Student: A methionine stands out in one loop of this site on the YlmC/YmxH family sporulation protein from Bacillota. How should an antibody Fv grip it and its surroundings?

Target: MKLSDLENKDVVNMMNGKNIGHIVDIKINPSTGGISSVILSPCKPQRGLFSKTEFMELSWSNIKKIGDDVILIHLS

Starting Fv, numbered sequentially along each chain: VH: EVQLVESGGGLVQPGGSLRLSCAASGFTKSIKDYHWVRQAPGKGLEWVASILVSLDIEYYADSVKGRFTISADTSKNTAYLQMNSLRAEDTAVYYCARNYGKRVGLFLLDYWGQGTLVTVSS VL: DIQMTQSPSSLSASVGDRVTITCRASQSEDGSFAWYQQKPGKAPKLLIYSDTNLASGVPSRFSGSRSGTDFTLTISSLQPEDFATYYCQQFYDGLLTFGEGTKVEIK

A model of the two together, with the target as the first chain:
């Protein structure tokens, strides 16, 4: 599975069904070579002169299921 | 262009079984969630069951759990509702609904079919 | 069990009036809310999703708001085509629940 395959999927909170964005990057644990976390961009980027896009980092363990078009996460 | 068509409704005796179909056409989005919502004559909306096809997750209302089974055939773009042990209170118009939009979320009933009538009567 | 209390059950209003319909969930503040419009003999139509977002093609006179477990649909200036029954809906943890409906009649 390529990073580009993950980027095309909607990341959804499984408890309330809300889309919270999509994956734009991953962090690798250099000691193990495994994925430690994912970086999300929100589904509605902020706009305006002073706006910033706030990326969100989630541990890989928050991912509950990866489907064809949706990634379910659990936010506790 | 986007269309949902329910079929399989009819008259059935209590204790009987019926299978509803919901054929989808014109959808180009990757999200393939189907929902069944029913409405008894003169009454409000009642959710029945949902299937999140890409995730292989099914949800059921307590009133139908154990009697109804939702399923989907992705090669036919069709969802099904198998209804067993039918009761008079299951009498309703059954709507199929589906999420049209990408990036809007799950459990958003954006497209609805016309409904198919199920009557459970002696 | 999540119960949805929708009020009023019916109302009559004149064209141009501001109309407010309220839905209260019995518990969970973590769910998401939607509003649907249904005209006689037709399937429901989505108006508002994820608490406050306007669905595609829905006029801007419709708005949704949320305060805790209280969810409000507002029609800022009622039009003749807005007479219908309105339903709130909550989703949380695999459970979809609809309110009882509010019938809006135009005088």
């Amino acid at each position: 599975m390529k990073l580009s395959d993950l980027e095309n999927k909607d990341v959804v909170n499984m408890m309330n069904g809300k889309n919270i964005g999509h994956i734009v990057d991953i962090k690798i644990n250099p000691s193990t070579g495994g994925i430690s976390s994912v970086i999300l961009s929100p589904c509605k980027p902020q706009r305006g002169l002073f706006s910033k896009t706030e990326f969100m980092e989630l541990s890989w363990s928050n991912i509950k299921k990866i489907g064809d078009d949706v990634i379910l996460i659990h936010l506790s | 262009e986007v269309q949902l068509v329910e079929s399989g409704g009819g008259l059935v005796q209590p204790g009987g079984s019926l299978r509803l179909s919901c054929a989808a056409s014109g959808f180009t989005k990757s999200i393939k969630d189907y929902h069944w919502v029913r409405q008894a004559p003169g009454k409000g909306l009642e959710w029945v069951a949902s299937i999140l096809v890409s995730l292989d997750i099914e949800y059921y209302a307590d009133s139908v759990k154990g009697r109804f089974t939702i399923s989907a055939d992705t090669s036919k773009n069709t969802a099904y509702l198998q209804m067993n042990s039918l009761r008079a209170e299951d009498t309703a118009v059954y709507y199929c609904a589906r999420n049209y939009g990408k990036r809007v979320g799950l459990f958003l009933l954006d497209y609805w079919g016309q409904g198919t009538l199920v009557t459970v009567s002696s | 069990d999540i119960q949805m209390t929708q009020s009023p059950s019916s109302l009559s209003a004149s064209v141009g009036d501001r109309v407010t319909i309220t839905c209260r969930a019995s518990q969970s503040e973590d769910g998401s809310f939607a509003w649907y419009q249904q005209k006689p003999g037709k399937a429901p139509k989505l108006l508002i999703y994820s608490d406050t977002n306007l669905a595609s093609g829905v006029p801007s006179r419709f708005s949704g708001s949320r305060s805790g477990t209280d969810f409000t649909l507002t029609i800022s200036s009622l039009q003749p085509e807005d007479f219908a029954t309105y339903y709130c809906q909550q989703f949380y943890d695999g459970l979809l629940t609809f309110g009882e409906g509010t019938k809006v009649e135009i005088k």

Tutor: That is target M15, in the loop from M14 to N19. Beside it, the site includes target D10, V12 and the stretch from K65 to L72. All structures here are modelled, so every effect on binding is a prediction. We compare each variant with the template, the best design so far.

Student: Heavy-chain I31 grazes target D10, D69 and V70, heavy-chain L106 rests on target V12 and shares a backbone hydrogen bond with G17, and light-chain D51 salt-bridges target K18. True or false: heavy-chain I31V+L106I + light-chain D51I binds less tightly than the starting template.

Tutor: True, in the prediction. No reliable pose emerges, so the cause is unclear.

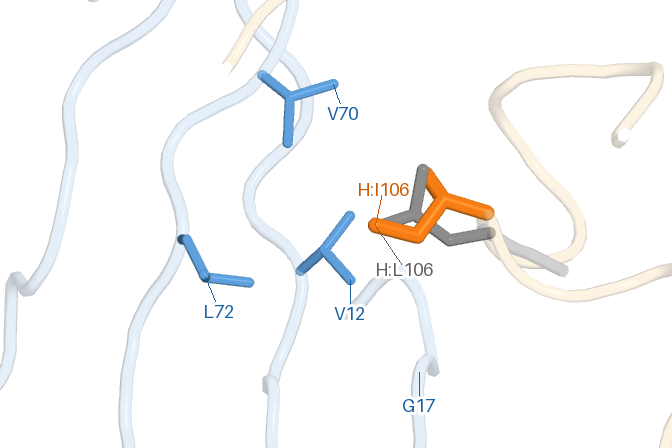
Heavy-chain L106I near target V12 and G17, with the old side chain gray, the new one orange and target residues blue. Only one of the repeated predictions is pictured each time, with dashes for its possible hydrogen bonds; a bond that most other predictions lack is treated as absent in the text.

Student: Heavy-chain S54 skims target G67 to D69, heavy-chain L55 lies against target K65, V70 and L72, and light-chain S32 contacts target N16 and K18. After heavy-chain S54F+L55Y + light-chain S32T, how well does it bind?

Tutor: About as well, the models suggest. The tyrosine keeps that packing and trades a backbone hydrogen bond at target K65 for one at V70, perhaps an even exchange.

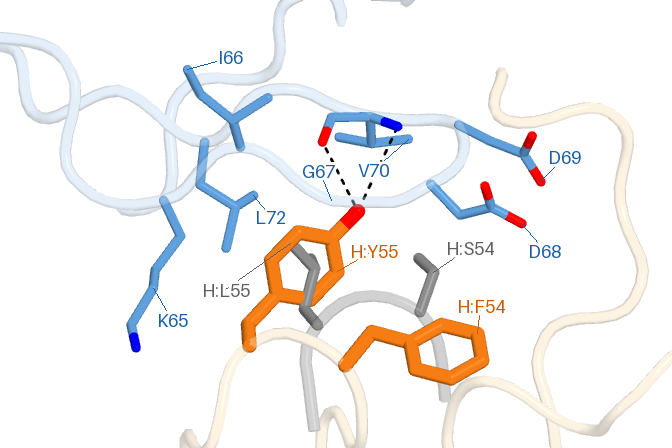
Heavy-chain S54F+L55Y beside target K65 to V70 and L72.

Student: Heavy-chain G105 brushes target G17 and N19, heavy-chain F107 has no steady contact, and light-chain F91 covers target M15 to G17. Does heavy-chain G105E+F107G + light-chain F91Y improve affinity?

Tutor: Yes, predicted affinity rises, and this becomes the template. The tyrosine keeps the ring's packing and hydrogen-bonds to target M14's backbone, while the glutamate reaches target K18. Either could help, though the swaps aren't separated.

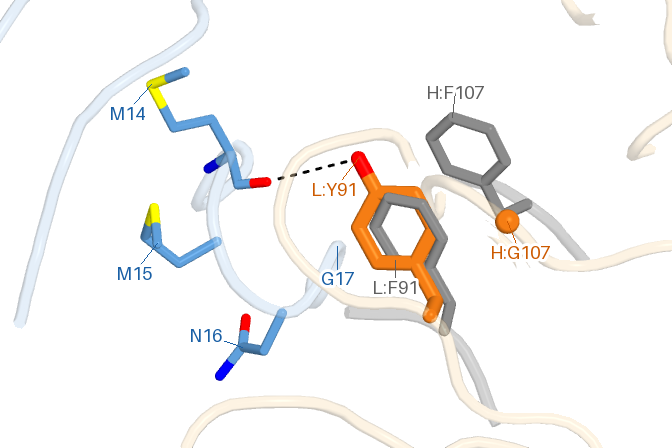
Light-chain F91Y + heavy-chain F107G, with target M14 to G17.

Student: Heavy-chain I31 now touches target V70, while heavy-chain V104 meets target D10 and makes a backbone hydrogen bond to N19. Tell me if heavy-chain I31F+V104P compromises binding.

Tutor: It strengthens predicted binding, so both swaps carry forward. The proline keeps the valine's contacts and joins the phenylalanine against target V70. Better cover for that hydrophobic side chain may explain the gain.

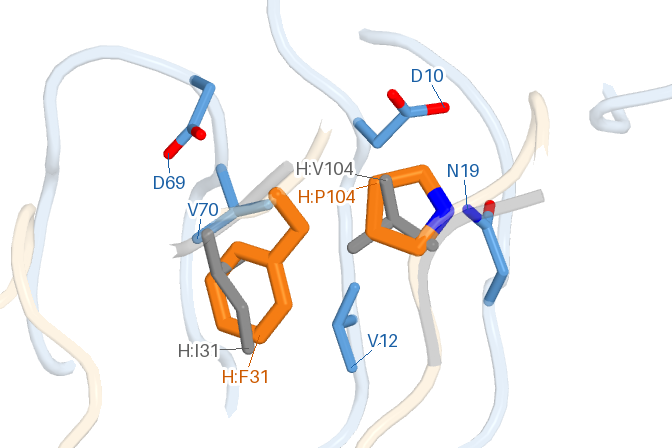
Heavy-chain I31F+V104P near target D10, N19 and V70.

Student: Heavy-chain S54 now touches target D68 and hydrogen-bonds to D69, heavy-chain P104 spans target D10, N19 and V70, and light-chain S32 bonds to target N16's backbone. True or false: heavy-chain S54R+P104D + light-chain S32N binds less tightly.

Tutor: True, and the predicted loss is large. The aspartate sits near target D10, where like charges probably repel. Hydrogen bonds also vanish at all three positions, so the blame may be shared.

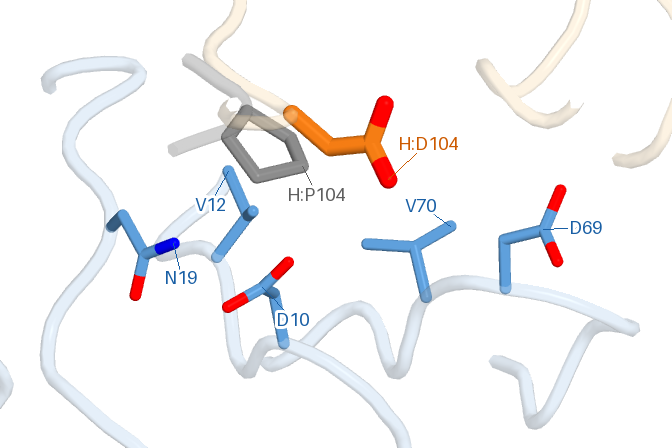
Heavy-chain P104D near target D10, N19 and V70.

Student: Heavy-chain R103 leans on target N19 and C43, and heavy-chain S54 holds target D68 and D69. How is binding after heavy-chain S54N+R103K?

Tutor: Probably much the same. The lysine still reaches target N19. The asparagine makes little contact, but heavy-chain S30 bonds to target D69, possibly compensating.

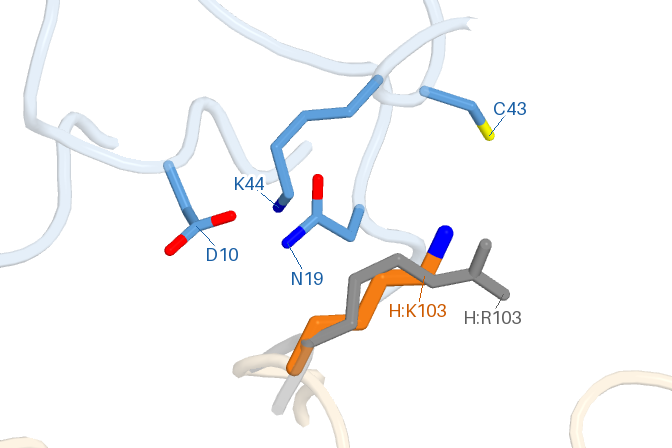
Heavy-chain R103K near target D10, N19 and C43.

Student: Heavy-chain L109 has no steady contact, while heavy-chain S54 and P104 sit at target D69 and D10, respectively. Does heavy-chain S54N+P104V+L109M give better affinity?

Tutor: No, computed affinity is about equal. The asparagine bonds to target D69, and the valine touches target D10, V12 and V70. A compact nonpolar residue seems sufficient there.

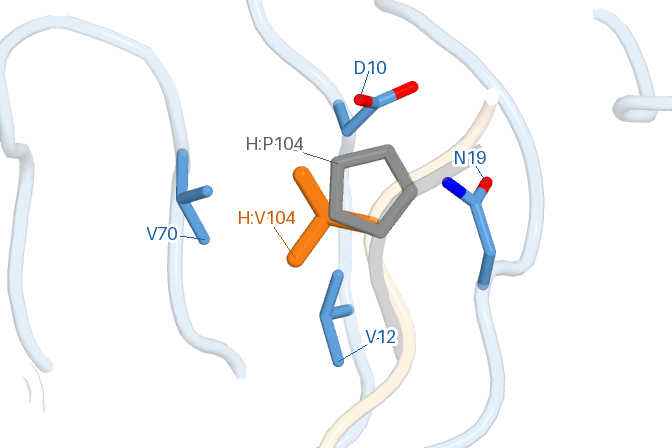
Heavy-chain P104V among target D10, V12, N19 and V70.

Student: Heavy-chain S54 adjoins target D68 and D69, heavy-chain L55 covers target K65, V70 and L72, and light-chain G31 grazes target M15 and N16. Tell me if heavy-chain S54K+L55M + light-chain G31S hurts binding.

Tutor: No, predicted binding holds. The lysine salt-bridges target D68, and the methionine still covers V70 and L72. Packing on target K65 is lost, which may offset the new charge pair.

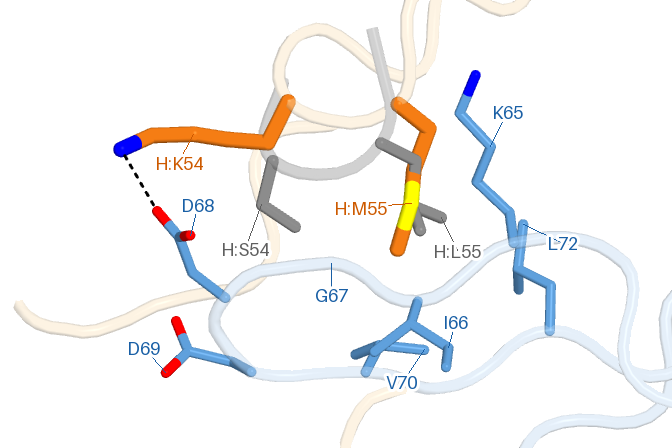
Heavy-chain S54K+L55M beside target K65 to V70 and L72.

Student: Heavy-chain S54, R103 and P104 together touch target D10, N19, C43 and D68 to V70. True or false: heavy-chain S54N+R103K+P104V binds less tightly.

Tutor: False; modelled binding is roughly equal. The lysine keeps target N19 and C43, and the valine makes backbone hydrogen bonds to D10 and N19. With valine tolerated again, heavy-chain F31 may matter more than the proline.

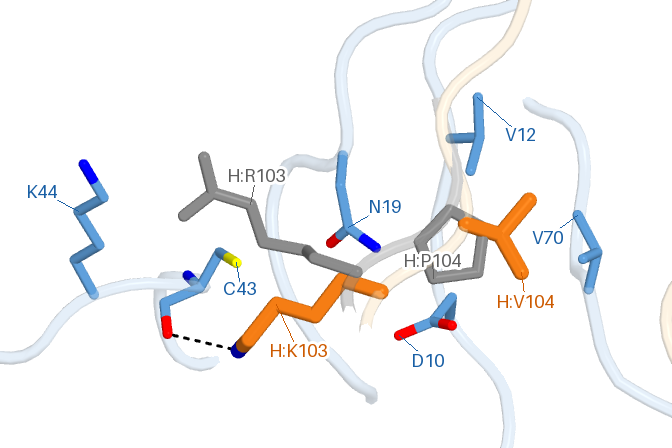
Heavy-chain R103K+P104V near target D10, V12, N19 and C43.

Student: Heavy-chain K32 only skims target D69, heavy-chain D56 target K65, and light-chain G31 target M15 and N16. What is binding like after heavy-chain K32Q+D56L + light-chain G31H?

Tutor: Likely about as before. None of the replacements makes firm contact, presumably because they lie at the rim.

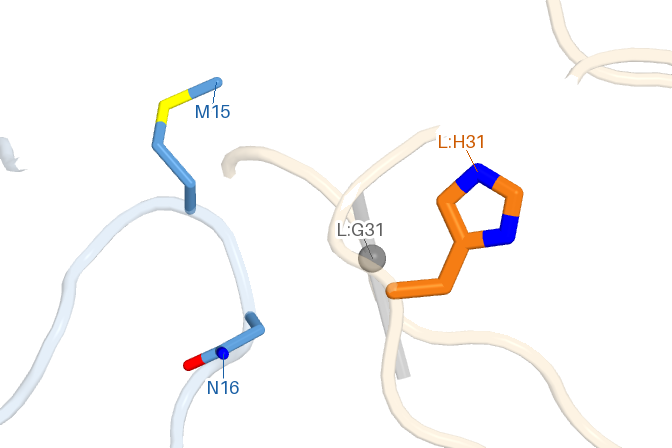
Light-chain G31H beside target M15 and N16.

Student: Heavy-chain L108 and light-chain A55 lack steady contacts, while light-chain D93 presses on target M15 and hydrogen-bonds with it, backbone to backbone. Does heavy-chain L108R + light-chain A55Q+D93N raise affinity?

Tutor: Yes, it is predicted to, and it becomes the template. The asparagine keeps the same hold on target M15 and the other two remain uninvolved, so contacts don't explain the gain.

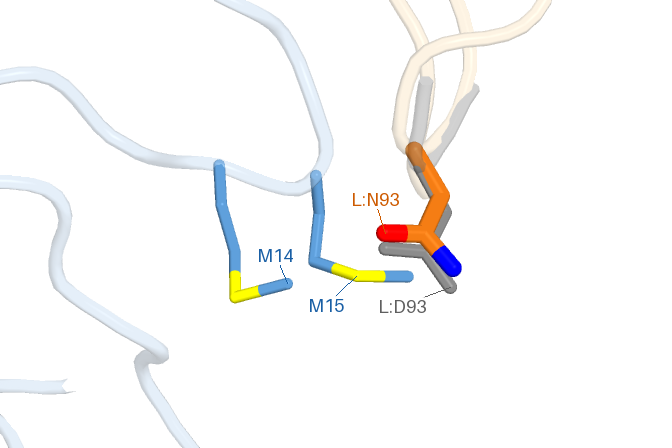
Light-chain D93N beside target M14 and M15.

Student: Heavy-chain K29 and E58 have no steady partners, and light-chain S32 holds target N16. Tell me if heavy-chain K29N+E58T + light-chain S32T compromises binding.

Tutor: No, it is expected to stay intact. The threonine keeps the hydrogen bond and touches target K18. Light-chain S50 and D51 both lose that lysine, so the salt bridge may be dispensable.

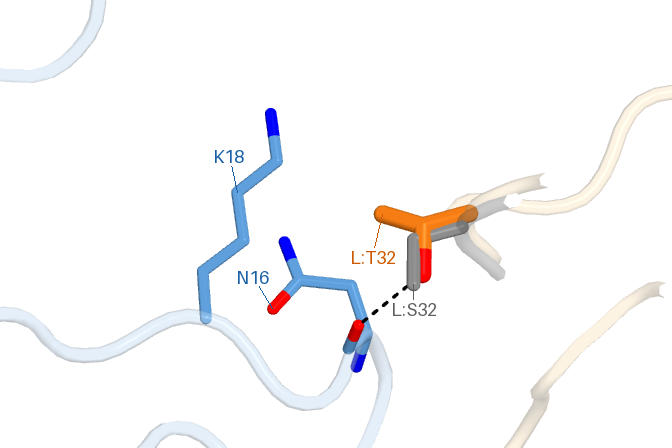
Light-chain S32T beside target N16 and K18.

Student: Heavy-chain S54 now rests on target D68, and heavy-chain R103 on target N19. True or false: heavy-chain S54Q+R103L binds less tightly.

Tutor: True, predicted binding weakens. The glutamine gains hydrogen bonds to target D68 and D69, but the leucine hardly reaches N19. Since lysine is tolerated there, losing a long, positive side chain near target D10 is the likelier cause.

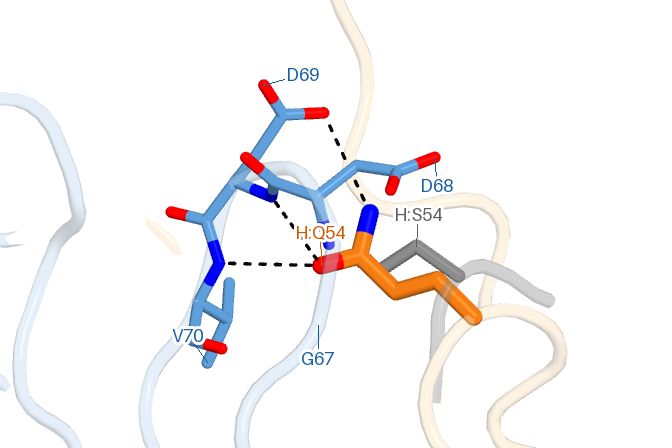
Heavy-chain S54Q beside target G67 to V70.

Student: Heavy-chain S30 grazes target D69, heavy-chain R103 meets target N19, and light-chain S50 touches target K18. After heavy-chain S30D+R103K + light-chain S50G, how well does it bind?

Tutor: Probably just as well. The aspartate stays marginal and the glycine barely meets target K18. The lysine preserves both the charge and the contact with target N19, which may suffice.

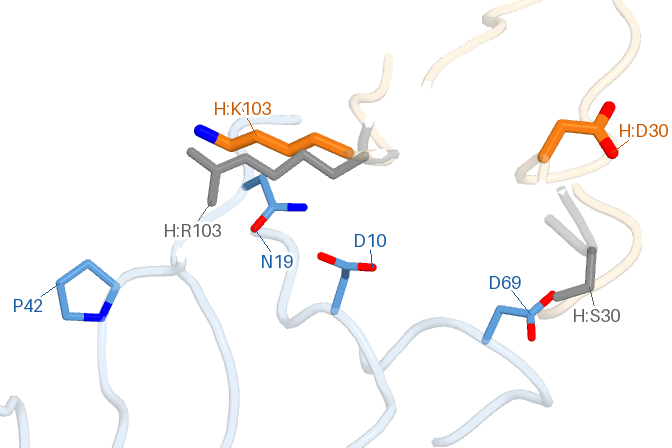
Heavy-chain S30D+R103K near target D10, N19 and D69.

Student: Heavy-chain S30 skims target D69, heavy-chain E105 lies against target N19, and light-chain S32 bonds to target N16. Does heavy-chain S30V+E105S + light-chain S32H improve affinity?

Tutor: No, predicted affinity is poorer. The new serine scarcely reaches target N19, and heavy-chain P104 loses target V70. The histidine keeps the hydrogen bond but shifts its packing to target G17 and K18. Shortening one side chain or enlarging the other could be responsible.

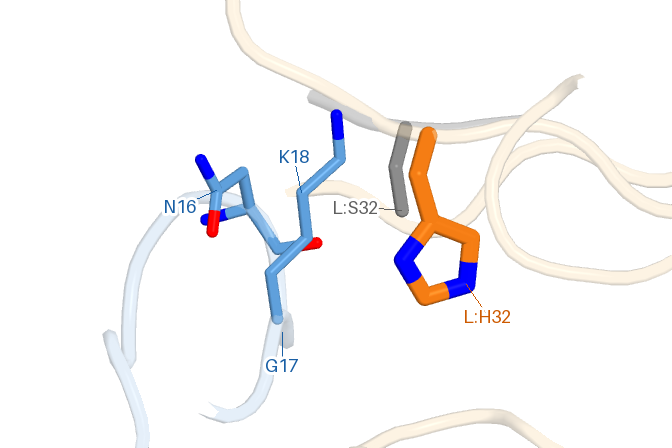
Light-chain S32H beside target N16, G17 and K18.

Student: Which design comes out best?

Tutor: The one carrying heavy-chain I31F+V104P+G105E+F107G+L108R and light-chain A55Q+F91Y+D93N. It is predicted to bind far better than the start, with moderate confidence in its interface.

Final design: VH: EVQLVESGGGLVQPGGSLRLSCAASGFTKSFKDYHWVRQAPGKGLEWVASILVSLDIEYYADSVKGRFTISADTSKNTAYLQMNSLRAEDTAVYYCARNYGKRPELGRLDYWGQGTLVTVSS VL: DIQMTQSPSSLSASVGDRVTITCRASQSEDGSFAWYQQKPGKAPKLLIYSDTNLQSGVPSRFSGSRSGTDFTLTISSLQPEDFATYYCQQYYNGLLTFGEGTKVEIK

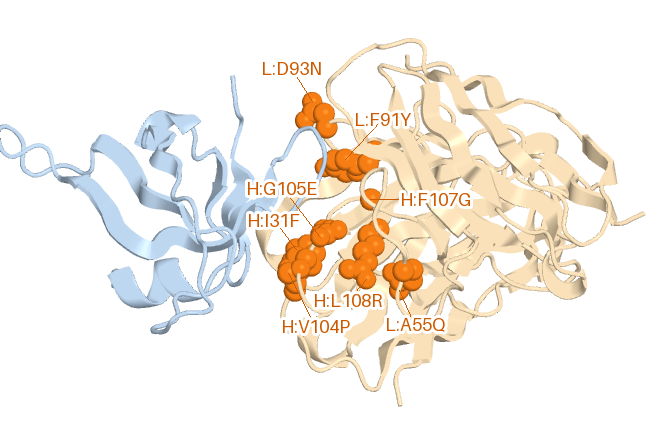
The final complex, with the target pale blue, the binder pale orange and changed side chains as orange spheres.

Student: So what does this target want?

Tutor: The predictions favor gripping the M14 to N19 loop by its backbone. Light-chain Y91 supplies a ring and a hydroxyl, light-chain Y92 and N93 flank target M15, and serine or threonine at light-chain 32 bonds to target N16. Heavy-chain L106 pairs with target G17 and covers V12.

Around target V70 and L72, they favor hydrophobic packing from heavy-chain F31, proline or valine at 104, and leucine, methionine or tyrosine at 55. Near target N19, they favor long, charged side chains: arginine or lysine at heavy-chain 103 and glutamate at 105.

Though each comes from combined swaps, the things to avoid appear to be an acid at heavy-chain 104 facing target D10, shorter neutral residues at heavy-chain 103 or 105, and possibly bulk at light-chain 32. Extra polar contacts with target D68 and D69 bring no predicted gain in these variants.